Student: How does a nanobody grip a mostly helical surface where greasy and aromatic side chains sit among polar ones?

Tutor: It has to cover the greasy parts without stranding polar groups away from water. Our target is the SAM-dependent MTase DRM-type domain-containing protein of Carex littledalei. All structures and binding outcomes here are computed, not measured, and may be mistaken.

Student: I'll number each chain sequentially, without an antibody scheme.

The target is: MEHCFHTDTIGYILSPLKDLYPDGLRILSLYTGIGGAEVALSRLGLHLKCVVSVETLEVNRKIFKRWWESTRQSGELRQIDDVTKLTLQLLLEFVGEFGGFDLVVGAHLQETCVGYTNFFFEFYRVVTQLNIITSNIH

The starting binder is: QVQLQESGGGLVQAGGSLRLSCAVSGITVSDYPMYWYRQAPGKQRELVAIILPDGETFYADSAKGRFTISRDNTKNTVYLQMDNLKPEDTAVYYCNAIYNLTEYWGQGTQVTVSS

Backbone model:
């Protein structure tokens, strides 16, 4: 079983985002898959200012990168192949480079999916570290 | 001057238990997320457990149901209770905190589980 997707990964903040973020969204995408959430946001007319994407499967990373390039996204795409590489140091570097993130998204994985063990555990680690960073830069 | 000092490691037979302690100074353990990591020889350091300021806890799949992270706010100490230990739990265990954008680590405590 190579992939697991769940359609419930999109956040609640859709309608006012254009008004609040006229320069676009900065997204941290954990377990991106082929980019379903990012594609949906783009189709709703939201500019993707940057996406830092974590996805273990190379085929999924290639599919998402091809989408990014074929739709000529003007923002920045950064792809990471393992959530454990998203250390505090790397999070600090991304926050310094992009100014922070507006949205953190992640796929809900079924228990039988290979390659996505510890999803909630690592998701929580990243979020707790990002919250610390955000609290300390202001 | 945040300092973290682990203790309570040792040699134990498979199926046994150990309680690790992390004595913390320079920050209040109930104000920050606290983390336990471990590192087996030749492997990358891996996160094992998290405790949040509100007391909520999270565990790696390899630890779930066997390990319990907790804290004693009056002693400013974080604990890792490890039950039903397995040889694959053999590692140096580290506690970790982040304060003022700096990571702090203890020196680690060795846990060795023999079969």
């Amino acid at each position: 079983m190579e992939h697991c997707f769940h359609t419930d990964t999109i956040g609640y903040i859709l309608s006012p985002l254009k008004d609040l973020y006229p320069d676009g969204l900065r997204i941290l995408s954990l377990y991106t898959g082929i980019g379903g959430a990012e594609v949906a946001l783009s189709r709703l007319g939201l500019h993707l200012k940057c996406v830092v994407s974590v996805e273990t499967l190379e085929v999924n990373r290639k599919i998402f990168k091809r989408w990014w390039e074929s739709t000529r996204q003007s923002g920045e795409l950064r792809q990471i192949d393992d959530v454990t590489k998203l250390t505090l140091q790397l999070l600090l570097e991304f926050v310094g480079e992009f100014g922070g993130f507006d949205l953190v998204v992640g796929a809900h994985l079924q228990e039988t999916c290979v390659g996505y063990t510890n999803f909630f555990f690592e998701f929580y680690r990243v979020v707790t570290q990002l919250n610390i960073i955000t609290s300390n830069i202001h | 001057q945040v300092q973290l000092q682990e203790s309570g490691g040792g040699l134990v037979q498979a199926g046994g238990s150990l309680r690790l302690s992390c004595a913390v100074s320079g920050i209040t353990v109930s104000d920050y997320p606290m983390y336990w990591y471990r590192q087996a020889p030749g492997k990358q350091r891996e996160l094992v457990a998290i405790i949040l300021p509100d007391g909520e806890t999270f565990y790696a799949d390899s630890a779930k149901g066997r390990f319990t992270i907790s804290r004693d706010n009056t002693k400013n100490t974080v604990y890792l209770q490890m039950d039903n230990l397995k040889p694959e739990d053999t590692a140096v265990y580290y506690c970790n905190a982040i304060y003022n954008l700096t990571e702090y680590w203890g020196q680690g405590t060795q846990v060795t589980v023999s079969s």

Will the target be bound less tightly after Y59->A in the binder's CDR2?

Tutor: No, about equally tightly, by prediction. Either side chain only grazes target F121, so the ring seems dispensable. Binder D61 gains contact with target T117, but the starting design remains the incumbent, our best so far.

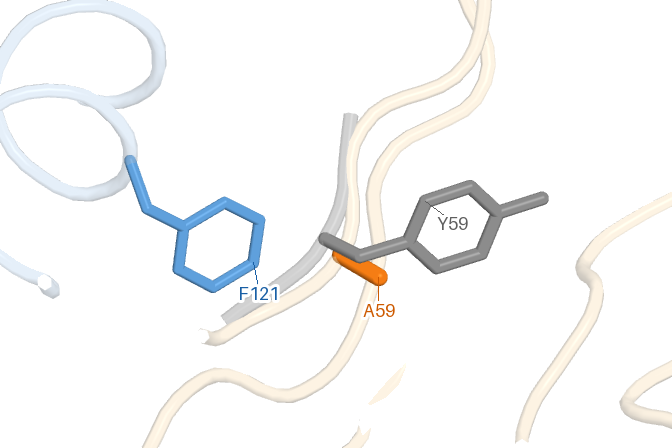
Y59->A beside target F121, with old side chains gray, new ones orange and target residues blue in the close-ups. Here and below, any dashes link polar atoms that lie close in one sampled model; the discussion ignores those that don't recur across predictions.

Student: Is this binder improved by Y35->N in CDR1?

Tutor: It appears not; predicted binding worsens greatly. Y35 hydrogen-bonds to target T128, while the mutant has no reliable pose. Asparagine can also form hydrogen bonds, but probably lacks the reach and bulk needed here.

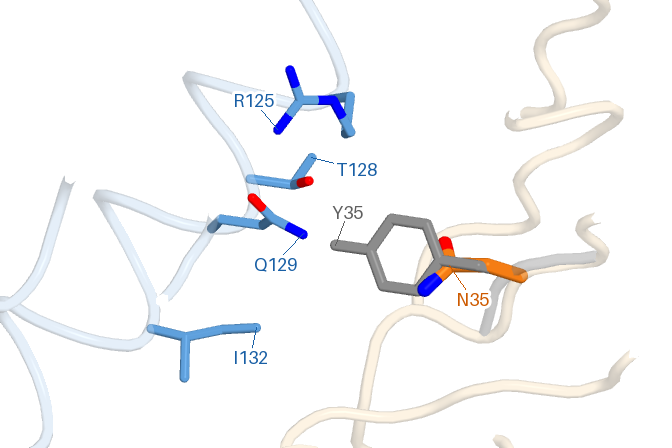
Y35->N laid onto the earlier pose, near target R125, T128, Q129 and I132.

Student: Would swapping the incumbent for the CDR2 mutant F58->M improve our hit?

Tutor: Yes, a predicted improvement, so it becomes the incumbent. Both residues lie against target F121 and Y124. Flexible methionine may settle against those rings more easily than a rigid phenylalanine.

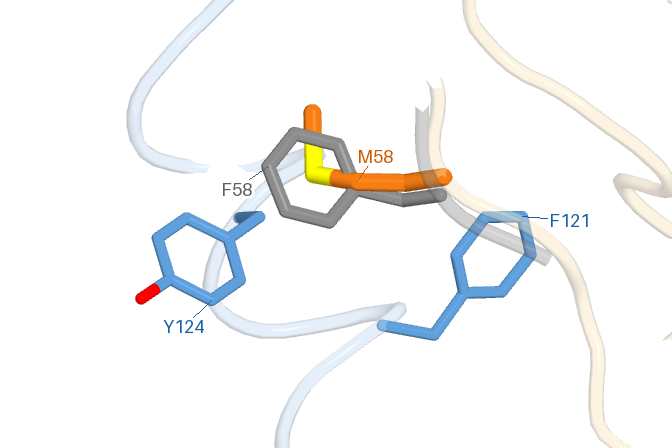
F58->M with target F121 and Y124.

Student: Is Y59->W, with I98->L and E103->D in CDR3, worth pursuing?

Tutor: No, it is predicted to bind far worse, with no dependable pose. In the incumbent, Y59 skims target F121, I98 meets target L88, Q129 and I132, and E103 rests on target L88. Altered branching or shortened reach could spoil that fit, but the changes can't be separated.

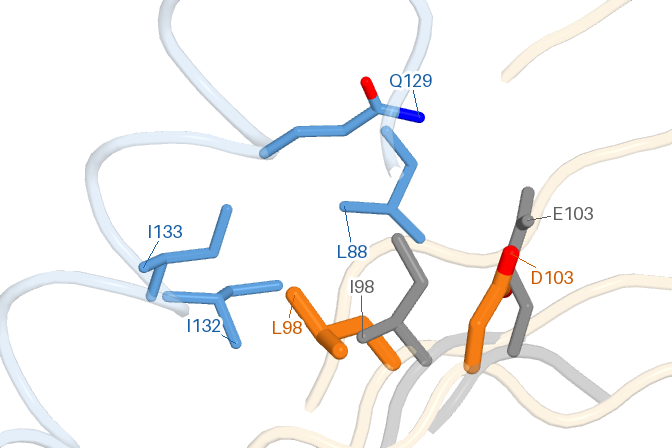
I98->L and E103->D near target L88, Q129, I132 and I133.

Student: Will binding be weaker after V29->G in CDR1?

Tutor: Yes, weaker in the model. Neither residue steadily touches the target, yet binder L101 loses contact with target L92. Any effect is presumably indirect, and we keep valine.

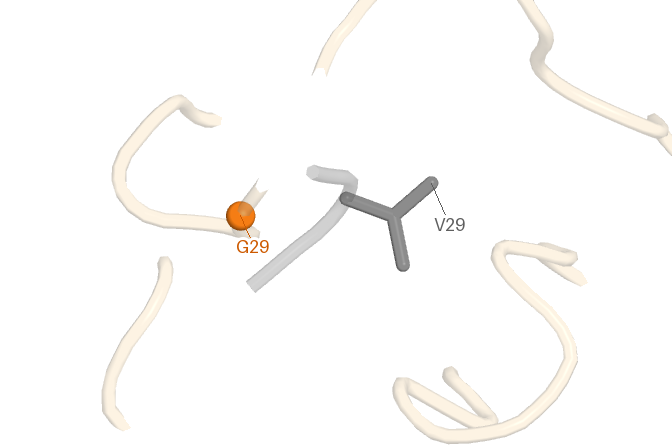
V29->G, with the old binder laid onto the new pose and no target residue close enough to draw.

Student: Does N100->R in CDR3 improve the binder?

Tutor: It appears not; predicted binding hardly changes. Both residues just brush target N136, and the added charge finds no evident partner. The incumbent stays.

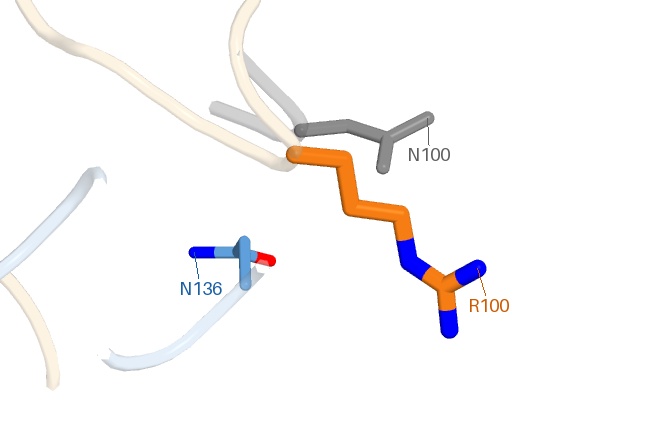
N100->R beside target N136.

Student: Would combining Y59->D, N100->S and L101->F improve our hit?

Tutor: No, a large predicted setback, without a trustworthy pose. Y59 and N100 are peripheral, whereas L101 nestles among target L92, I133 and N136. A ring might crowd that patch, though the other changes could also be responsible.

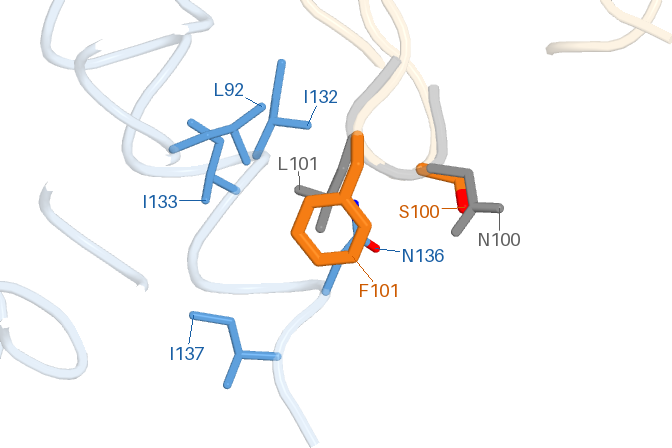
L101->F and N100->S near target L92, I132, I133, N136 and I137.

Student: Is Y35->H, with I50->G and L52->K in CDR2, worth pursuing?

Tutor: No, computed binding is much worse, and the pose is uncertain. In the incumbent, Y35 touches target R125 and hydrogen-bonds to target T128, I50 covers target F121 and R125, and L52 meets target T128. Together, the changes probably strip away central packing while adding an awkward charge.

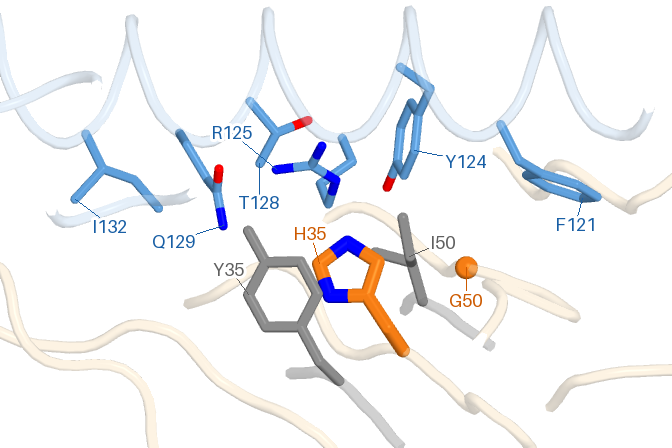
Y35->H and I50->G near target F121, Y124, R125, T128, Q129 and I132.

Student: Will the target be held less tightly after L52->F alone?

Tutor: Yes, far less tightly, by prediction. Leucine sits against target T128, while phenylalanine yields no convincing pose. Both are greasy, so size and shape are the likely trouble.

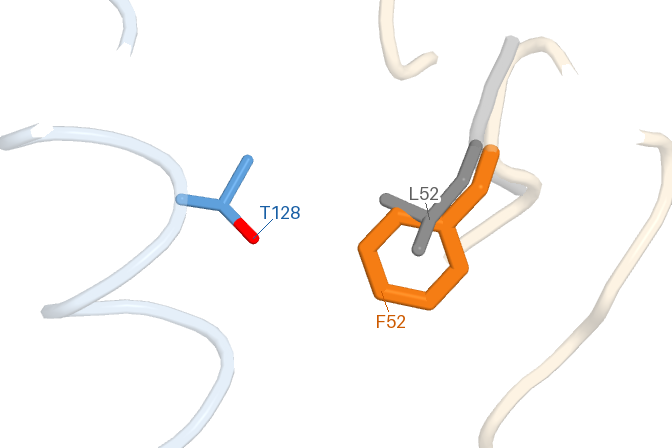
L52->F beside target T128.

Student: Is the binder improved by M58->Y?

Tutor: It appears not; modelled binding worsens. Tyrosine keeps methionine's partners, target F121 and Y124. Methionine now beats both aromatics, suggesting that these target rings don't want another ring against them.

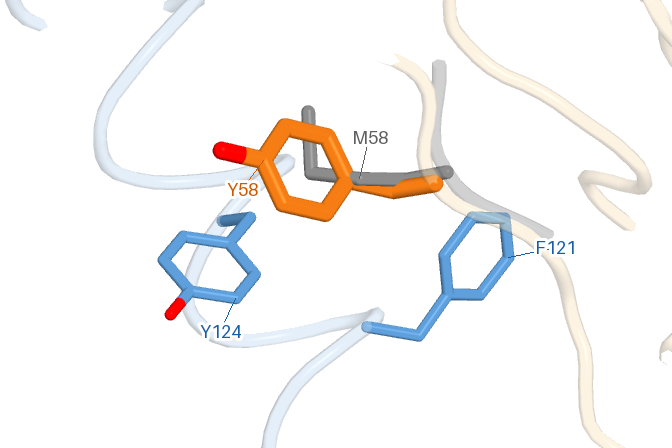
M58->Y with target F121 and Y124.

Student: Would M34->A in CDR1, with E56->K and M58->N in CDR2, improve our hit?

Tutor: Yes, a predicted improvement, and all three carry forward. Position 34 has no steady target contact either way, K56 newly grazes target Y124, and N58 still lies against target F121 and Y124. Binder L101 adds target I132, while Y35 loses its hydrogen bond to target T128. No single change can take the credit, but that bond appears dispensable.

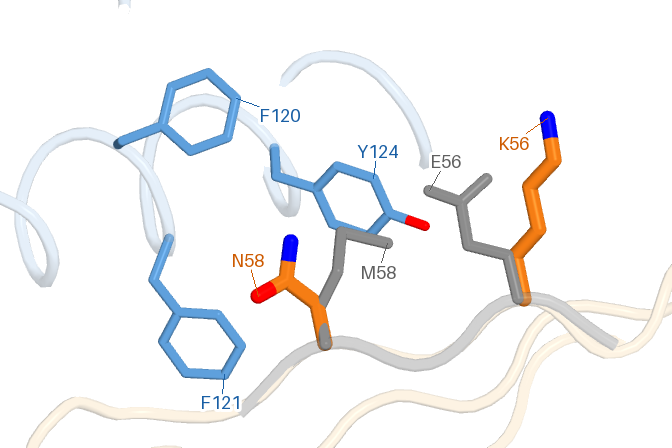
M58->N and E56->K near target F120, F121 and Y124.

Student: Is the mutant with Y35->H, L52->Y and L101->N worth pursuing?

Tutor: No, it is expected to bind far worse, and no pose is credible. In the incumbent, Y35 skims target Q129 and I132, L52 meets target Y124 and T128, and L101 covers target L92, I132, I133 and N136. Asparagine seems ill suited to that greasy patch, but the ring at 52 is also suspect.

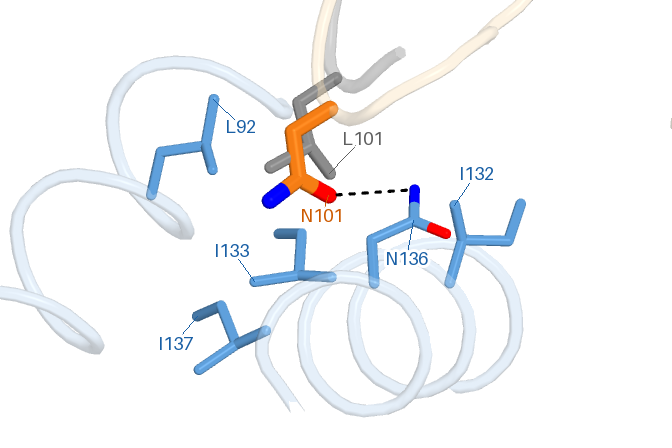
L101->N near target L92, I132, I133, N136 and I137.

Student: Will binding be weaker after T102->Q in CDR3?

Tutor: No, about equal in the prediction. Both polar residues make only glancing contact with target L88, so little seems at stake. We keep threonine.

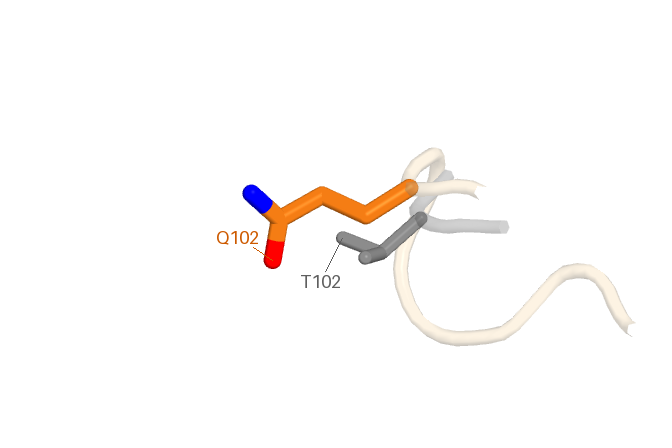
T102->Q, with no target residue close enough to draw.

Student: Is the present incumbent improved by V29->G?

Tutor: It appears so; predicted binding improves, and glycine is kept. Position 29 still has no steady target contact, but binder Y35 gains a hydrogen bond to target Q129. The same change hurt earlier, so perhaps a more flexible CDR1 helps only alongside the changes at 34, 56 and 58.

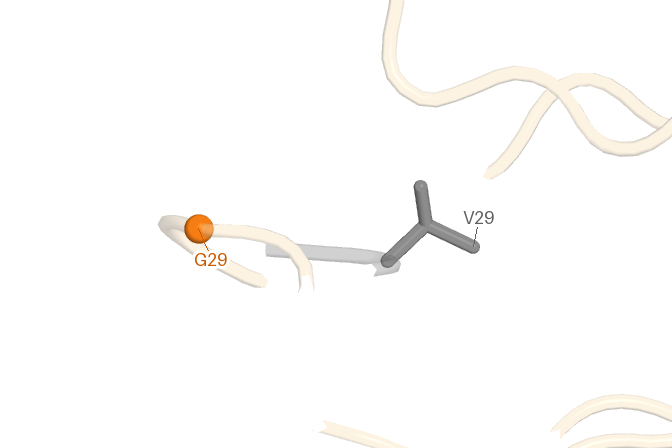
V29->G, with the old binder laid onto the new pose and no target residue near enough to show.

Student: Would L52->Q, Y59->R and I98->E together improve our hit?

Tutor: No, a large computed setback. Q52 keeps leucine's partners, target Y124 and T128, and hydrogen-bonds to both, while R59 still just brushes target F121. E98 retains target L88 and Q129 and adds I132. Binder P33 gains target T128, but Y35 loses its bond to target Q129. The new contacts may not repay the cost of burying polar groups, especially a carboxylate among greasy residues.

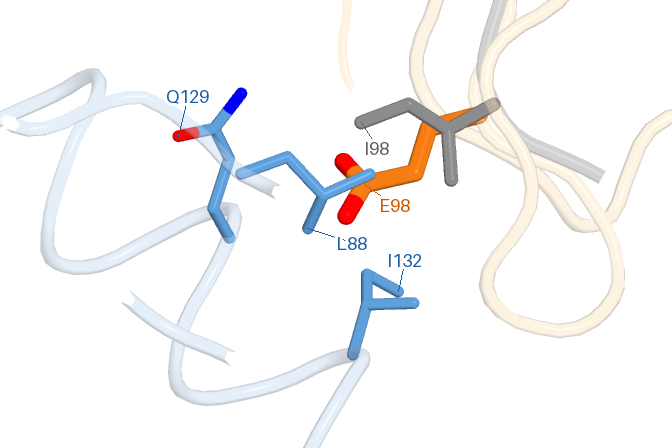
I98->E near target L88, Q129 and I132.

Student: Is L52->Y on its own worth pursuing?

Tutor: No, predicted binding is far worse. The binder adopts a different pose, in which Y52 leaves target Y124 and T128 for N118 and E122, hydrogen-bonding to the latter. As with phenylalanine, a ring probably doesn't fit leucine's space.

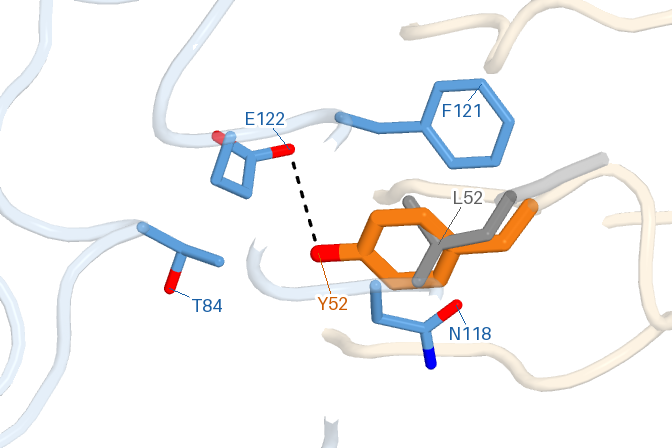
L52->Y, with the old binder laid onto the new pose, near target T84, N118, F121 and E122.

Student: Will the target be bound less tightly after A34->M, N58->T and T102->K?

Tutor: Yes, less tightly in the model. Position 34 still lacks steady contact, T58 keeps target F121 and Y124, and K102 grazes target L88 as threonine does. These unchanged contacts don't explain the decline.

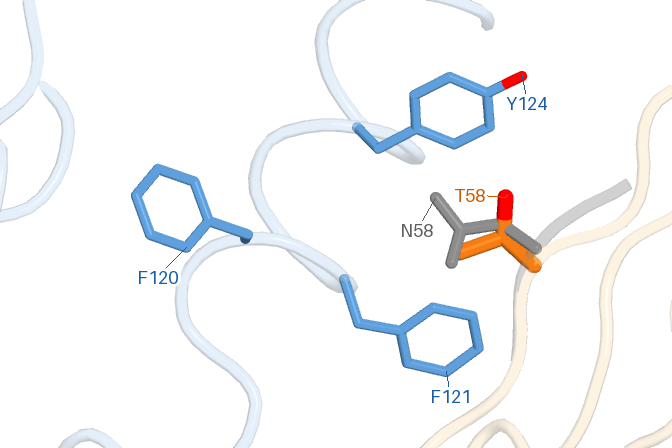
N58->T near target F120, F121 and Y124.

Student: Is the binder improved by G29->V and Y32->D in CDR1, with N58->T?

Tutor: It appears not; predicted binding worsens sharply. V29 has no steady contact, D32 newly brushes target I132, and T58 keeps target F121 and Y124. Binder Y35 trades its bond with target Q129 for one with T128 and touches R125, while binder I98 regains target I132. Undoing the helpful glycine may contribute, as may the new charge or threonine's branching.

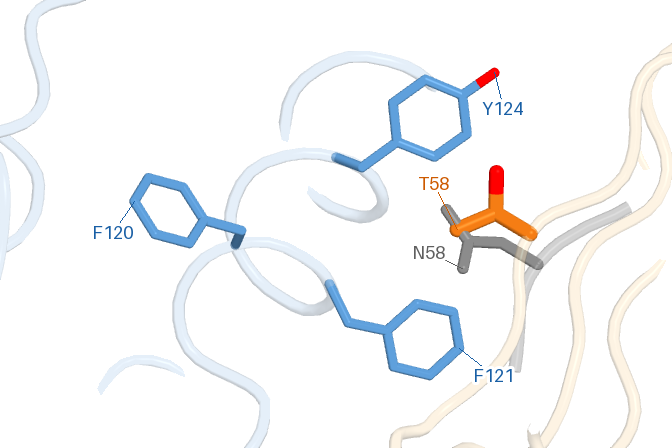
N58->T beside target F120, F121 and Y124.

Student: Which design comes out best overall?

Tutor: The incumbent carrying V29->G, M34->A, E56->K and F58->N. It is predicted to bind far better than the start, with moderate confidence in its interface.

Its sequence is: QVQLQESGGGLVQAGGSLRLSCAVSGITGSDYPAYWYRQAPGKQRELVAIILPDGKTNYADSAKGRFTISRDNTKNTVYLQMDNLKPEDTAVYYCNAIYNLTEYWGQGTQVTVSS

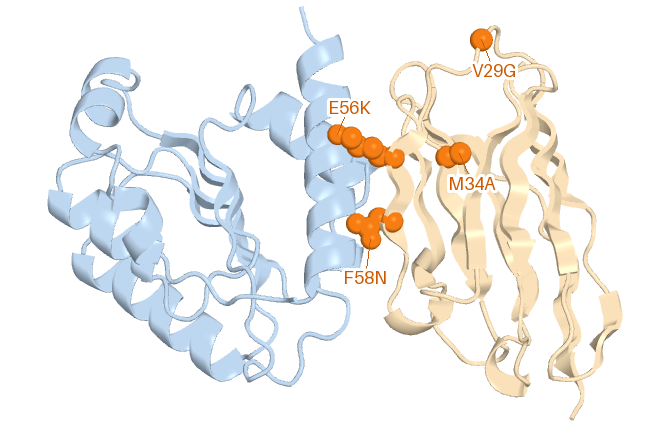
The whole final complex, with the target pale blue, the binder pale orange and side chains that differ from the start as orange spheres.

Student: So what does this target want from a binder?

Tutor: The predictions favor aliphatic side chains over its helical face. Binder L47 and I50 cover target F121 and R125, while binder I98 and L101 cover the patch around target L88, L92, I132 and I133. Binder P33, A60 and E103 add packing, and D61 makes a backbone hydrogen bond to target N118. These roles rest on modelled contacts, since none of those positions is changed alone.

The evidence is more direct for leucine at binder 52, against target Y124 and T128, and for a long tyrosine at 35, reaching target T128 or Q129. At binder 58, methionine is favored over rings, and asparagine works alongside A34 and K56. Glycine at 29 helps only in that later setting, while binder 59, 100 and 102 tolerate the single changes tried.

The predictions argue against rings at 52 and 58, against shortening Y35 and, more tentatively, against polar replacements at 98 and 101. Extra hydrogen bonds alone do not ensure better predicted binding.